# Fitting a helical minibinder to EspG

A tryptophan stands out from one helix of EspG, the ESX secretion-associated protein from Microbacterium. Beside it runs a loop carrying a threonine and prolines, and beyond that lie an aspartate and a second, largely hydrophobic helix. A 64-residue minibinder is modelled across this surface.

The target sequence is: MAIEMDYDLDRWVYVPNVFPWESFADETQWADAVARAFGGEGRTAAPASLVDWLRAYLVGAVRSNRSGTIRFVHLPNITAPHAIVDVYDLPRREDVALTDLTHEDQGPAIREPEVVAFASESLGAGTKSTRWVRTEGDTIVRATNWVWRTPERDIVVLTAGSDLPLAEALDPVVDELARSIRLA

The starting binder is: MKEILKEKAKEIYKTSKNEIEAMNAYMKAFHRELIKKGEIESSEEEVEEFLEVLDELFDEIEKR

Predicted complex (target, then binder):
Amino acid sequence: MAIEMDYDLDRWVYVPNVFPWESFADETQWADAVARAFGGEGRTAAPASLVDWLRAYLVGAVRSNRSGTIRFVHLPNITAPHAIVDVYDLPRREDVALTDLTHEDQGPAIREPEVVAFASESLGAGTKSTRWVRTEGDTIVRATNWVWRTPERDIVVLTAGSDLPLAEALDPVVDELARSIRLA
Amino acid sequence: MKEILKEKAKEIYKTSKNEIEAMNAYMKAFHRELIKKGEIESSEEEVEEFLEVLDELFDEIEKR
């Protein structure tokens, strides 16, 4: 019951949250297979150190995944900027306010959150909220939530990163992923 | 792109403590150059240059 996504398979990798998944018994087998595929073969093959690095990243993406989320990694090739994007498909609840979903009031913000309308052909009117918050290590995180509220569902797309120029540059790429969400 | 990455690799060689730190720094440097060009994805040529300089960097780190 659920959302469907026509995401670009050339740019995004689905991160499983339940194993076994397809032919993979666990996250290590999955991450190894994906990292090796992106490492390529022959003259332009990535060195083992880069493949090992990507495998570790993908294992981390699986292990940090939460129950009930749909997770993607931006990975058009092994050198691309990586980003994790989470999608939540939640039942609509009367006791949940929009700000509970946009997170615009969460954490010690270092500047005003940017909140704009964000419509989707399939999901209708929505809200895109970007915030900059300081974490415990004085690291600044740029986090963006795309939120649609339908009569039955709350759909939330979330990405965050501490590499601020990169997170900003990836914004339109994640916009496209967010627009690919449909209710089945 | 290649000459810029070579300059960054020299700095990374001097400052990184281990291969993981060097890879993180090198990836970050490459992504910064892509962003400066208004890119988020790399061309085949840029990937080839990335890999060539990376191989040289890690050869030098191994000797260190």

All structures and binding effects here come from computation, not from measurements at the bench.

At the start, the binder's second helix reaches from target Trp53, over Thr79, to Asp163 and Pro165. The following binder loop meets target Arg11, Asn77 and Leu170, and the third helix returns past Thr79 toward Pro47 and Leu50. Each candidate makes one or more replacements in the running best, initially the starting binder.

## The Trp53 patch and the helix above it

The binder carrying Met23 to Asp is predicted to underperform the running best. The methionine lies against target Ser49, Leu50 and Trp53, whereas aspartate only grazes the first two, and binder Met27 also leaves Trp53. A short, charged side chain is probably a poor cover for this greasy patch.

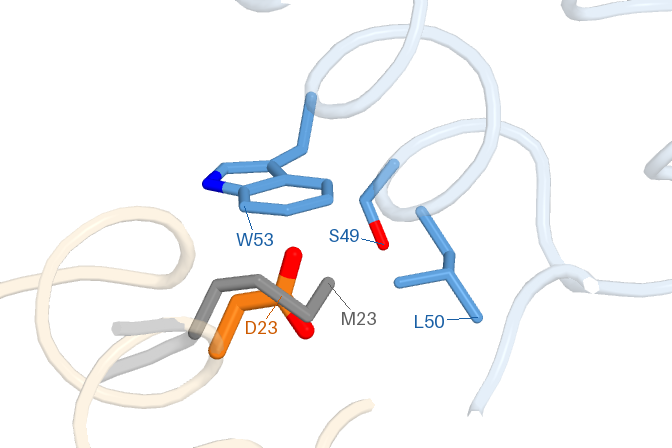
Met23 to Asp beside target Ser49, Leu50 and Trp53, with the old side chain gray, the new one orange and target residues blue. In every panel, a dashed line is a polar contact in that particular model; the text counts only contacts that most of the models share.

If Met23 to Ile is introduced, the predicted verdict is a large improvement. Isoleucine touches the same target residues as methionine, while binder Glu19 gains a hydrogen bond to target Ser49. A stiffer, branched hydrocarbon may fill the patch with less loss of freedom, although the contacts alone hardly explain so large a gain. Ile23 is carried forward in the new running best.

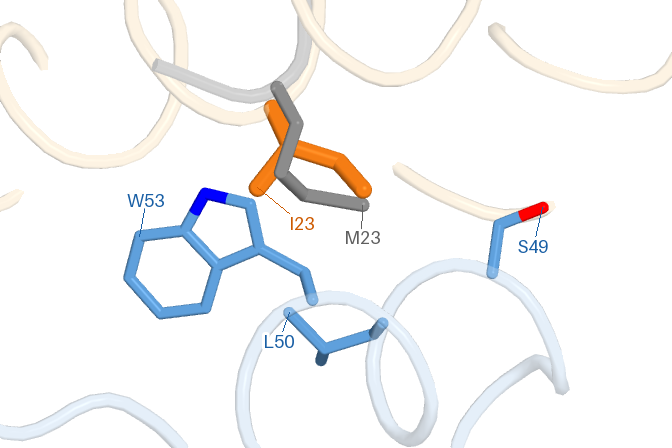
Met23 to Ile with target Ser49, Leu50 and Trp53.

The computed verdict on Lys28 to Ala is sharply reduced binding. The lysine only brushes target Asp163, and alanine makes no lasting contact, yet the binder adopts a different pose. Longer-range attraction to the aspartate could help orient the helix, but that is conjecture.

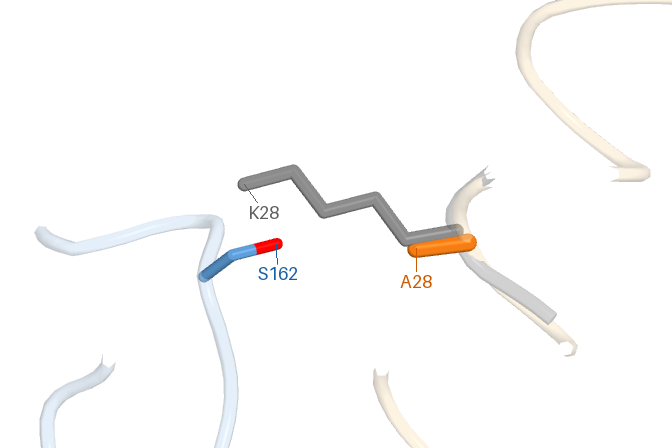
Lys28 to Ala near target Ser162, with the old binder laid onto the new pose.

With Ile23 to His, Ser42 to Asp and Leu54 to Met, the binder is predicted to fall far behind the running best. His23 keeps target Leu50 and Trp53 but loses Ser49, and the hydrogen bonds from binder Glu19 to Ser49 and binder Asn24 to Trp53 disappear. Asp42 preserves the serine's bonds to target Asn77 and Thr79, while Met54 adds target Pro47. I suspect the more polar residue at 23, though it is not isolated here.

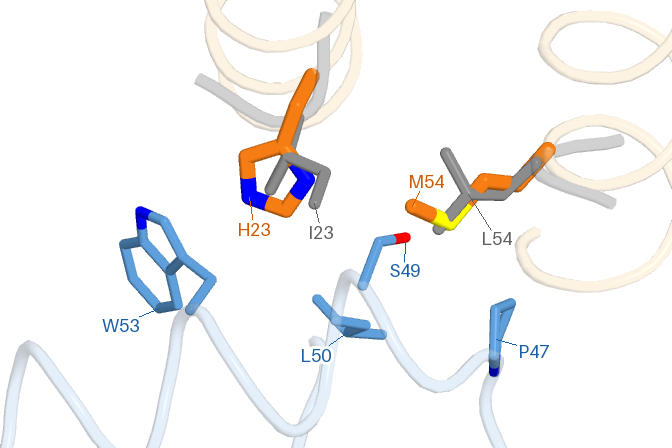
Ile23 to His and Leu54 to Met with target Pro47, Ser49, Leu50 and Trp53.

Introducing Glu19 to Asp, Asn24 to Thr and Arg32 to Tyr brings a severe predicted impairment. The original residues hydrogen-bond to target Ser49 and Trp53 and form a salt bridge with target Asp163, respectively. Tyrosine cannot supply that positive charge, but the candidate has no reliable placement, so its new contacts are unknown and blame cannot be assigned.

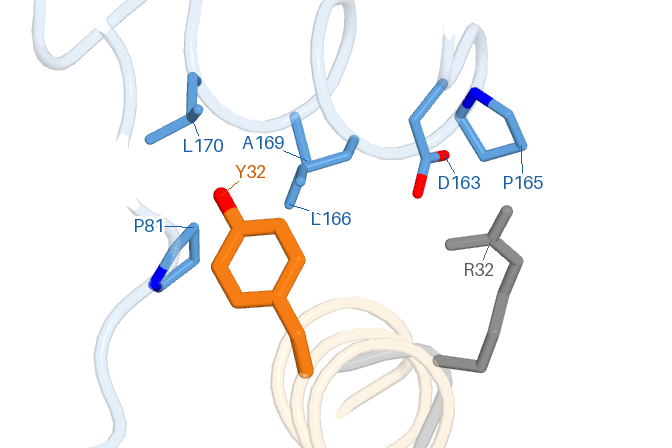
Arg32 to Tyr near target Asp163, Pro165 and Leu166, with the variant laid onto the earlier pose.

## The Thr79 loop and its flanks

For Phe50 to His, the modelled verdict is much weaker binding. The phenylalanine rests against target Thr79, while histidine finds no stable partner. Binder Ser42 also loses its hydrogen bonds to target Asn77 and Thr79, and binder Met27 leaves Trp53. The nonpolar ring seems to support the surrounding interface in a way that a smaller, polar ring cannot.

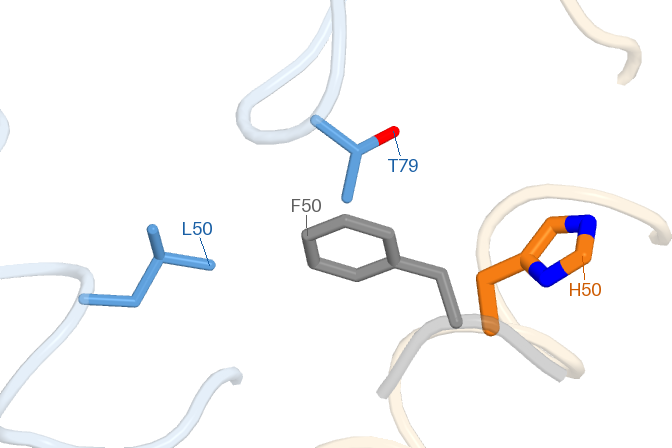
Phe50 to His with target Leu50 and Thr79.

A binder bearing Ile40 to Thr, Glu41 to Ser and Phe50 to Asp is expected to do far worse than the running best, and the model cannot place it with confidence. Ile40 had covered target Pro81, Ala169 and Leu170, Glu41 had paired with target Arg11 and His74, and Phe50 had met Thr79. Shedding hydrophobic surface and a salt bridge together plausibly leaves too little to hold it.

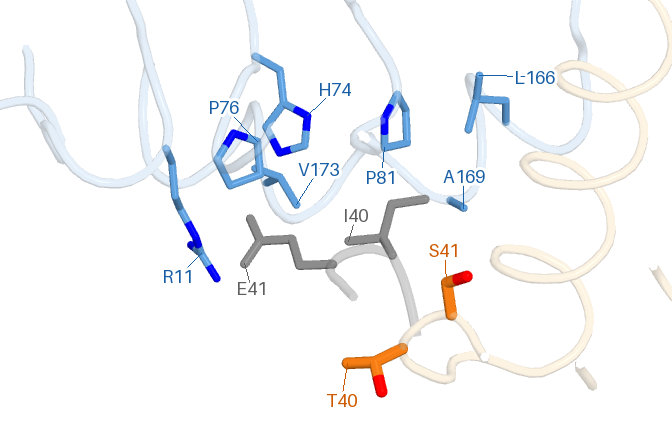
Glu41 to Ser and Ile40 to Thr near target Arg11, His74, Pro81 and Ala169, with the variant laid onto the earlier pose.

If Glu41 to Ile, Phe50 to Trp and Leu51 to Met are introduced, the prediction is a large impairment. Trp50 and Met51 keep their predecessors' contacts, and both reach target Leu50. Ile41 still touches target Arg11 and Pro76, but forfeits the salt bridge and the hydrogen bond to target His74. The added packing may not repay those polar losses, or the tryptophan may be too bulky.

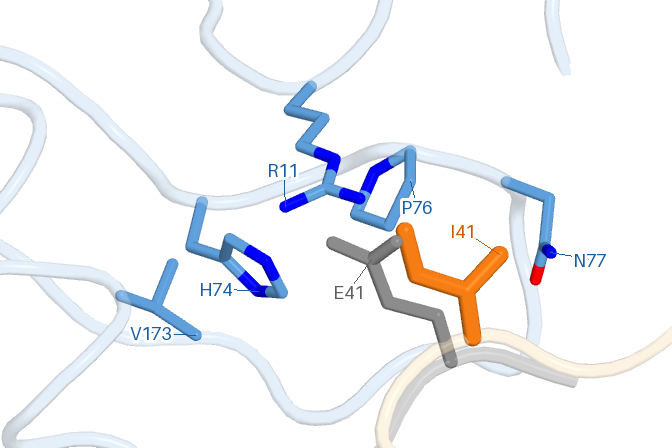
Glu41 to Ile with target Arg11, His74 and Pro76.

The verdict on Leu54 to Trp is a steep drop in predicted binding. Like leucine, tryptophan touches target Leu50, and it adds target Pro47 and a hydrogen bond to Ser49. However, binder Glu19 and Ile23 both lose Ser49. The large ring appears to gain its contacts at its neighbours' expense.

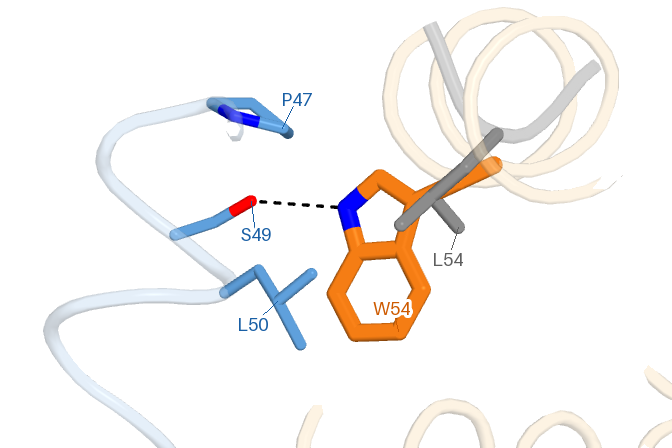
Leu54 to Trp with target Pro47, Ser49 and Leu50.

Carrying His31 to Met, Arg32 to Leu and Ile40 to Leu, the binder is predicted to trail the running best by a wide margin. The histidine's hydrogen bond to the target Thr79 backbone and the arginine's salt bridge to target Asp163 both go. The pose shifts, bringing Met31 to target Trp53 and Leu40 from the Leu170 region to the fringe of Ser49. Those directional polar contacts probably help keep the helix in register.

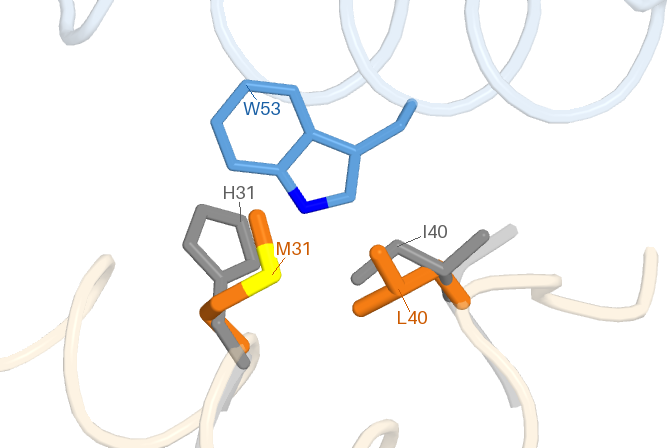
Ile40 to Leu and His31 to Met with target Trp53, with the old binder laid onto the new pose.

With Asn24 to Thr, Met27 to His and Phe58 to Leu, the modelled verdict is improvement. Thr24 preserves the hydrogen bond to target Trp53. His27, like methionine, lies against that ring, but also hydrogen-bonds to the backbone of target Thr79 and Pro81, while binder His31 gains a bond to target His82. Leu58 keeps target Pro47 and gives up Ser49. Satisfying the loop's backbone is an attractive explanation, though no replacement can claim the credit alone. All three pass into the new running best.

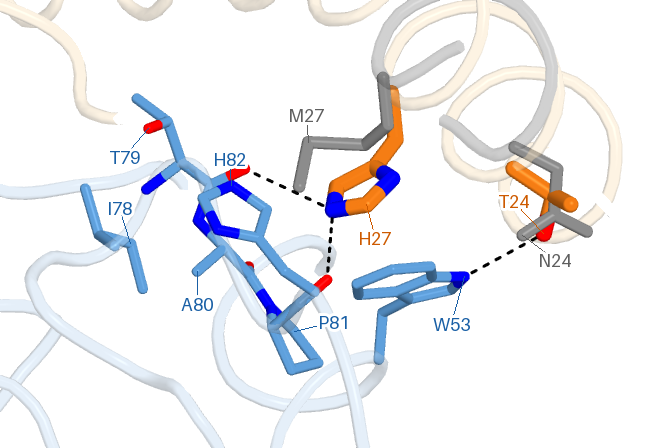
Met27 to His and Asn24 to Thr with target Trp53, Thr79, Pro81 and His82.

## The two ends of the site, Pro47 and Leu170

The computed verdict on Phe30 to Leu, Leu51 to Glu and Asp55 to Glu is greatly reduced binding. Leu30 still meets target Thr79, but Glu51 exchanges target Ile78 for Pro47, and Glu55 all but lets go of Pro47. The pose shifts, breaking the bonds from binder His27 to target Pro81 and binder His31 to target His82. A charge in place of the hydrophobic contact with Ile78 may contribute.

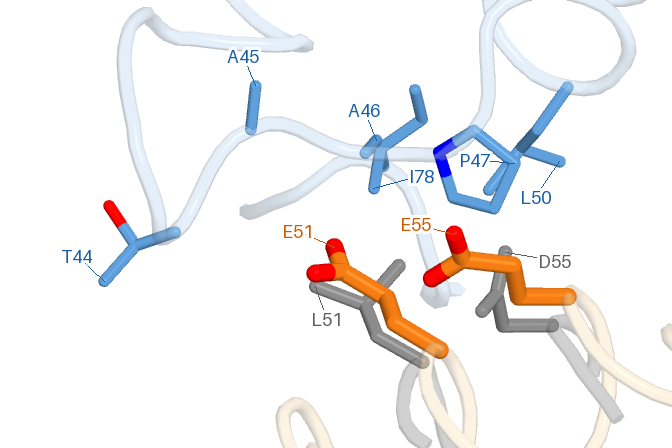
Leu51 to Glu and Asp55 to Glu with target Ala46, Pro47 and Ile78.

The candidate with Ile23 to Met, His27 to Met and Leu51 to Phe is predicted to perform far below the running best. Phe51 spreads well beyond the leucine's footprint, over target Thr44 to Pro47, Leu50, Ile78 and Thr79. Met23 keeps the isoleucine's partners, but Met27 loses target Trp53 and the backbone bonds, and binder Thr24 and His31 lose their bonds to Trp53 and His82. Broader packing does not rescue this combination, which also undoes the earlier favourable change at 23.

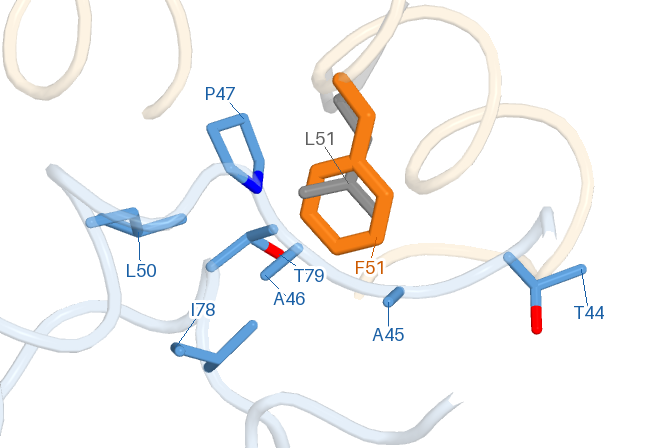
Leu51 to Phe with target Thr44, Ala46, Pro47, Leu50, Ile78 and Thr79.

If Ile40 to Thr is introduced alone, binding is expected to be impaired. Threonine keeps target Leu170 but trades Leu166 for Ala169, and the binder histidines lose their bonds to target Pro81 and His82. A smaller side chain with a hydroxyl presumably fits this hydrophobic helix face less well.

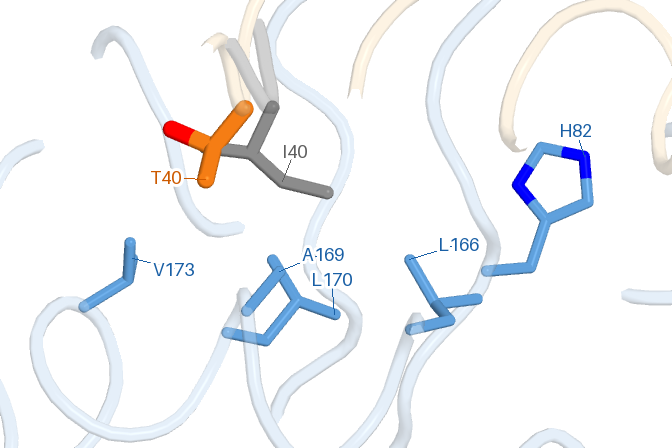
Ile40 to Thr with target His82, Leu166, Ala169 and Leu170.

For Glu19 to Gln, Val47 to Leu and Leu51 to Asn, the verdict is reduced predicted binding. Gln19 hydrogen-bonds to target Ser49, which the glutamate only skims in the running best. Leu47 moves from target Thr79 to Asn77, and Asn51 leaves target Ile78 for Pro47. Again the histidine bonds to target Pro81 and His82 vanish, suggesting that they are sensitive to packing elsewhere.

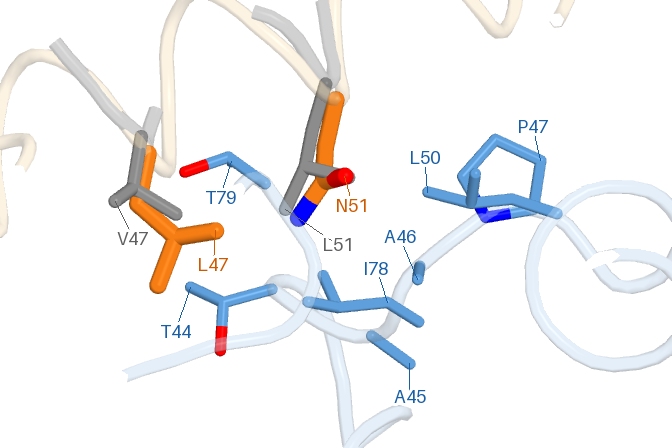
Leu51 to Asn and Val47 to Leu with target Ala46, Pro47, Ile78 and Thr79.

With Ile23 to Pro, Ser42 to Asn and Phe50 to Leu, the binder is computed to be far inferior to the running best, and no trustworthy complex emerges. The replaced residues had covered the target's Trp53 patch, hydrogen-bonded to Asn77 and Thr79, and rested against Thr79. Proline may distort the second helix, though the other replacements could matter too.

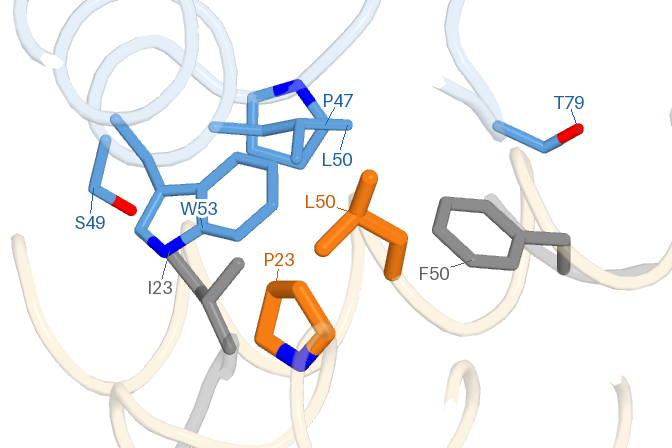
Ile23 to Pro and Phe50 to Leu near target Leu50, Trp53 and Thr79, with the variant laid onto the earlier pose.

Introducing Glu19 to Arg, His31 to Thr and Leu51 to Met gives a predicted impairment. Arg19 gains a hydrogen bond to target Ser49, and Met51 swaps target Ile78 for Leu50. Thr31 touches target Pro81 but lacks the histidine's bonds to the Thr79 backbone and His82. A bond at the rim seems a poor exchange for those at the centre.

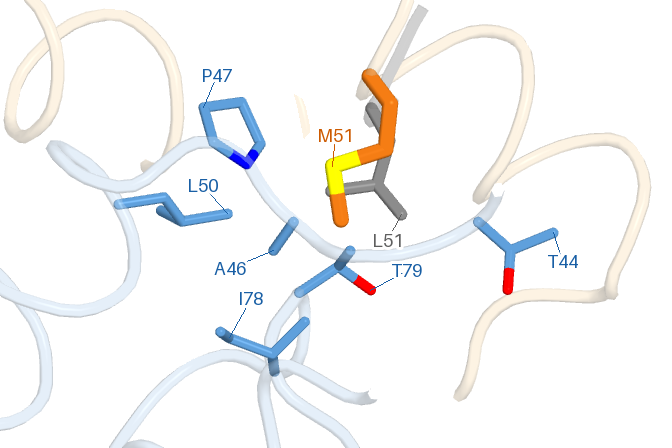
Leu51 to Met with target Ala46, Leu50 and Ile78.

## What the EspG surface asks for

The overall best carries Ile23, Thr24, His27 and Leu58. It is predicted to bind far better than the starting binder, with a confidently modelled interface.

Its sequence is: MKEILKEKAKEIYKTSKNEIEAITAYHKAFHRELIKKGEIESSEEEVEEFLEVLDELLDEIEKR

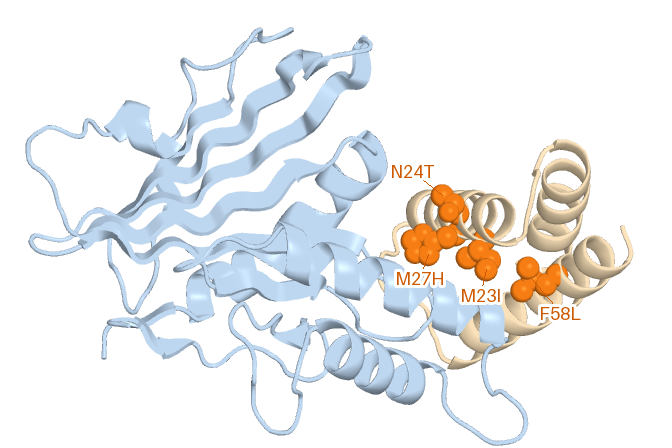
The final complex, with the target pale blue, the binder pale orange and side chains that differ from the start as orange spheres.

The predictions favor a compact hydrophobe, isoleucine, at binder position 23 against target Leu50 and Trp53. They also prefer phenylalanine to histidine at 50 against target Thr79, isoleucine to threonine at 40 against target Leu166 and Leu170, leucine to tryptophan at 54, and lysine to alanine at 28. Single replacements support each of these choices.

The polar preferences rest on combined replacements and modelled contacts, so they are less certain. They point to histidines at binder positions 27 and 31 for the target's Thr79 to His82 stretch, and small hydrogen-bonding residues at 24 for Trp53 and at 42 for Asn77 and Thr79. Binder Arg32 and Glu41 complement target Asp163 and Arg11, and Leu51 covers target Ala46 and Ile78.

The models argue against charged or polar groups at the hydrophobic positions, against giving up the salt bridges or the bonds to the loop backbone, and against bulk that wins new contacts by displacing established ones.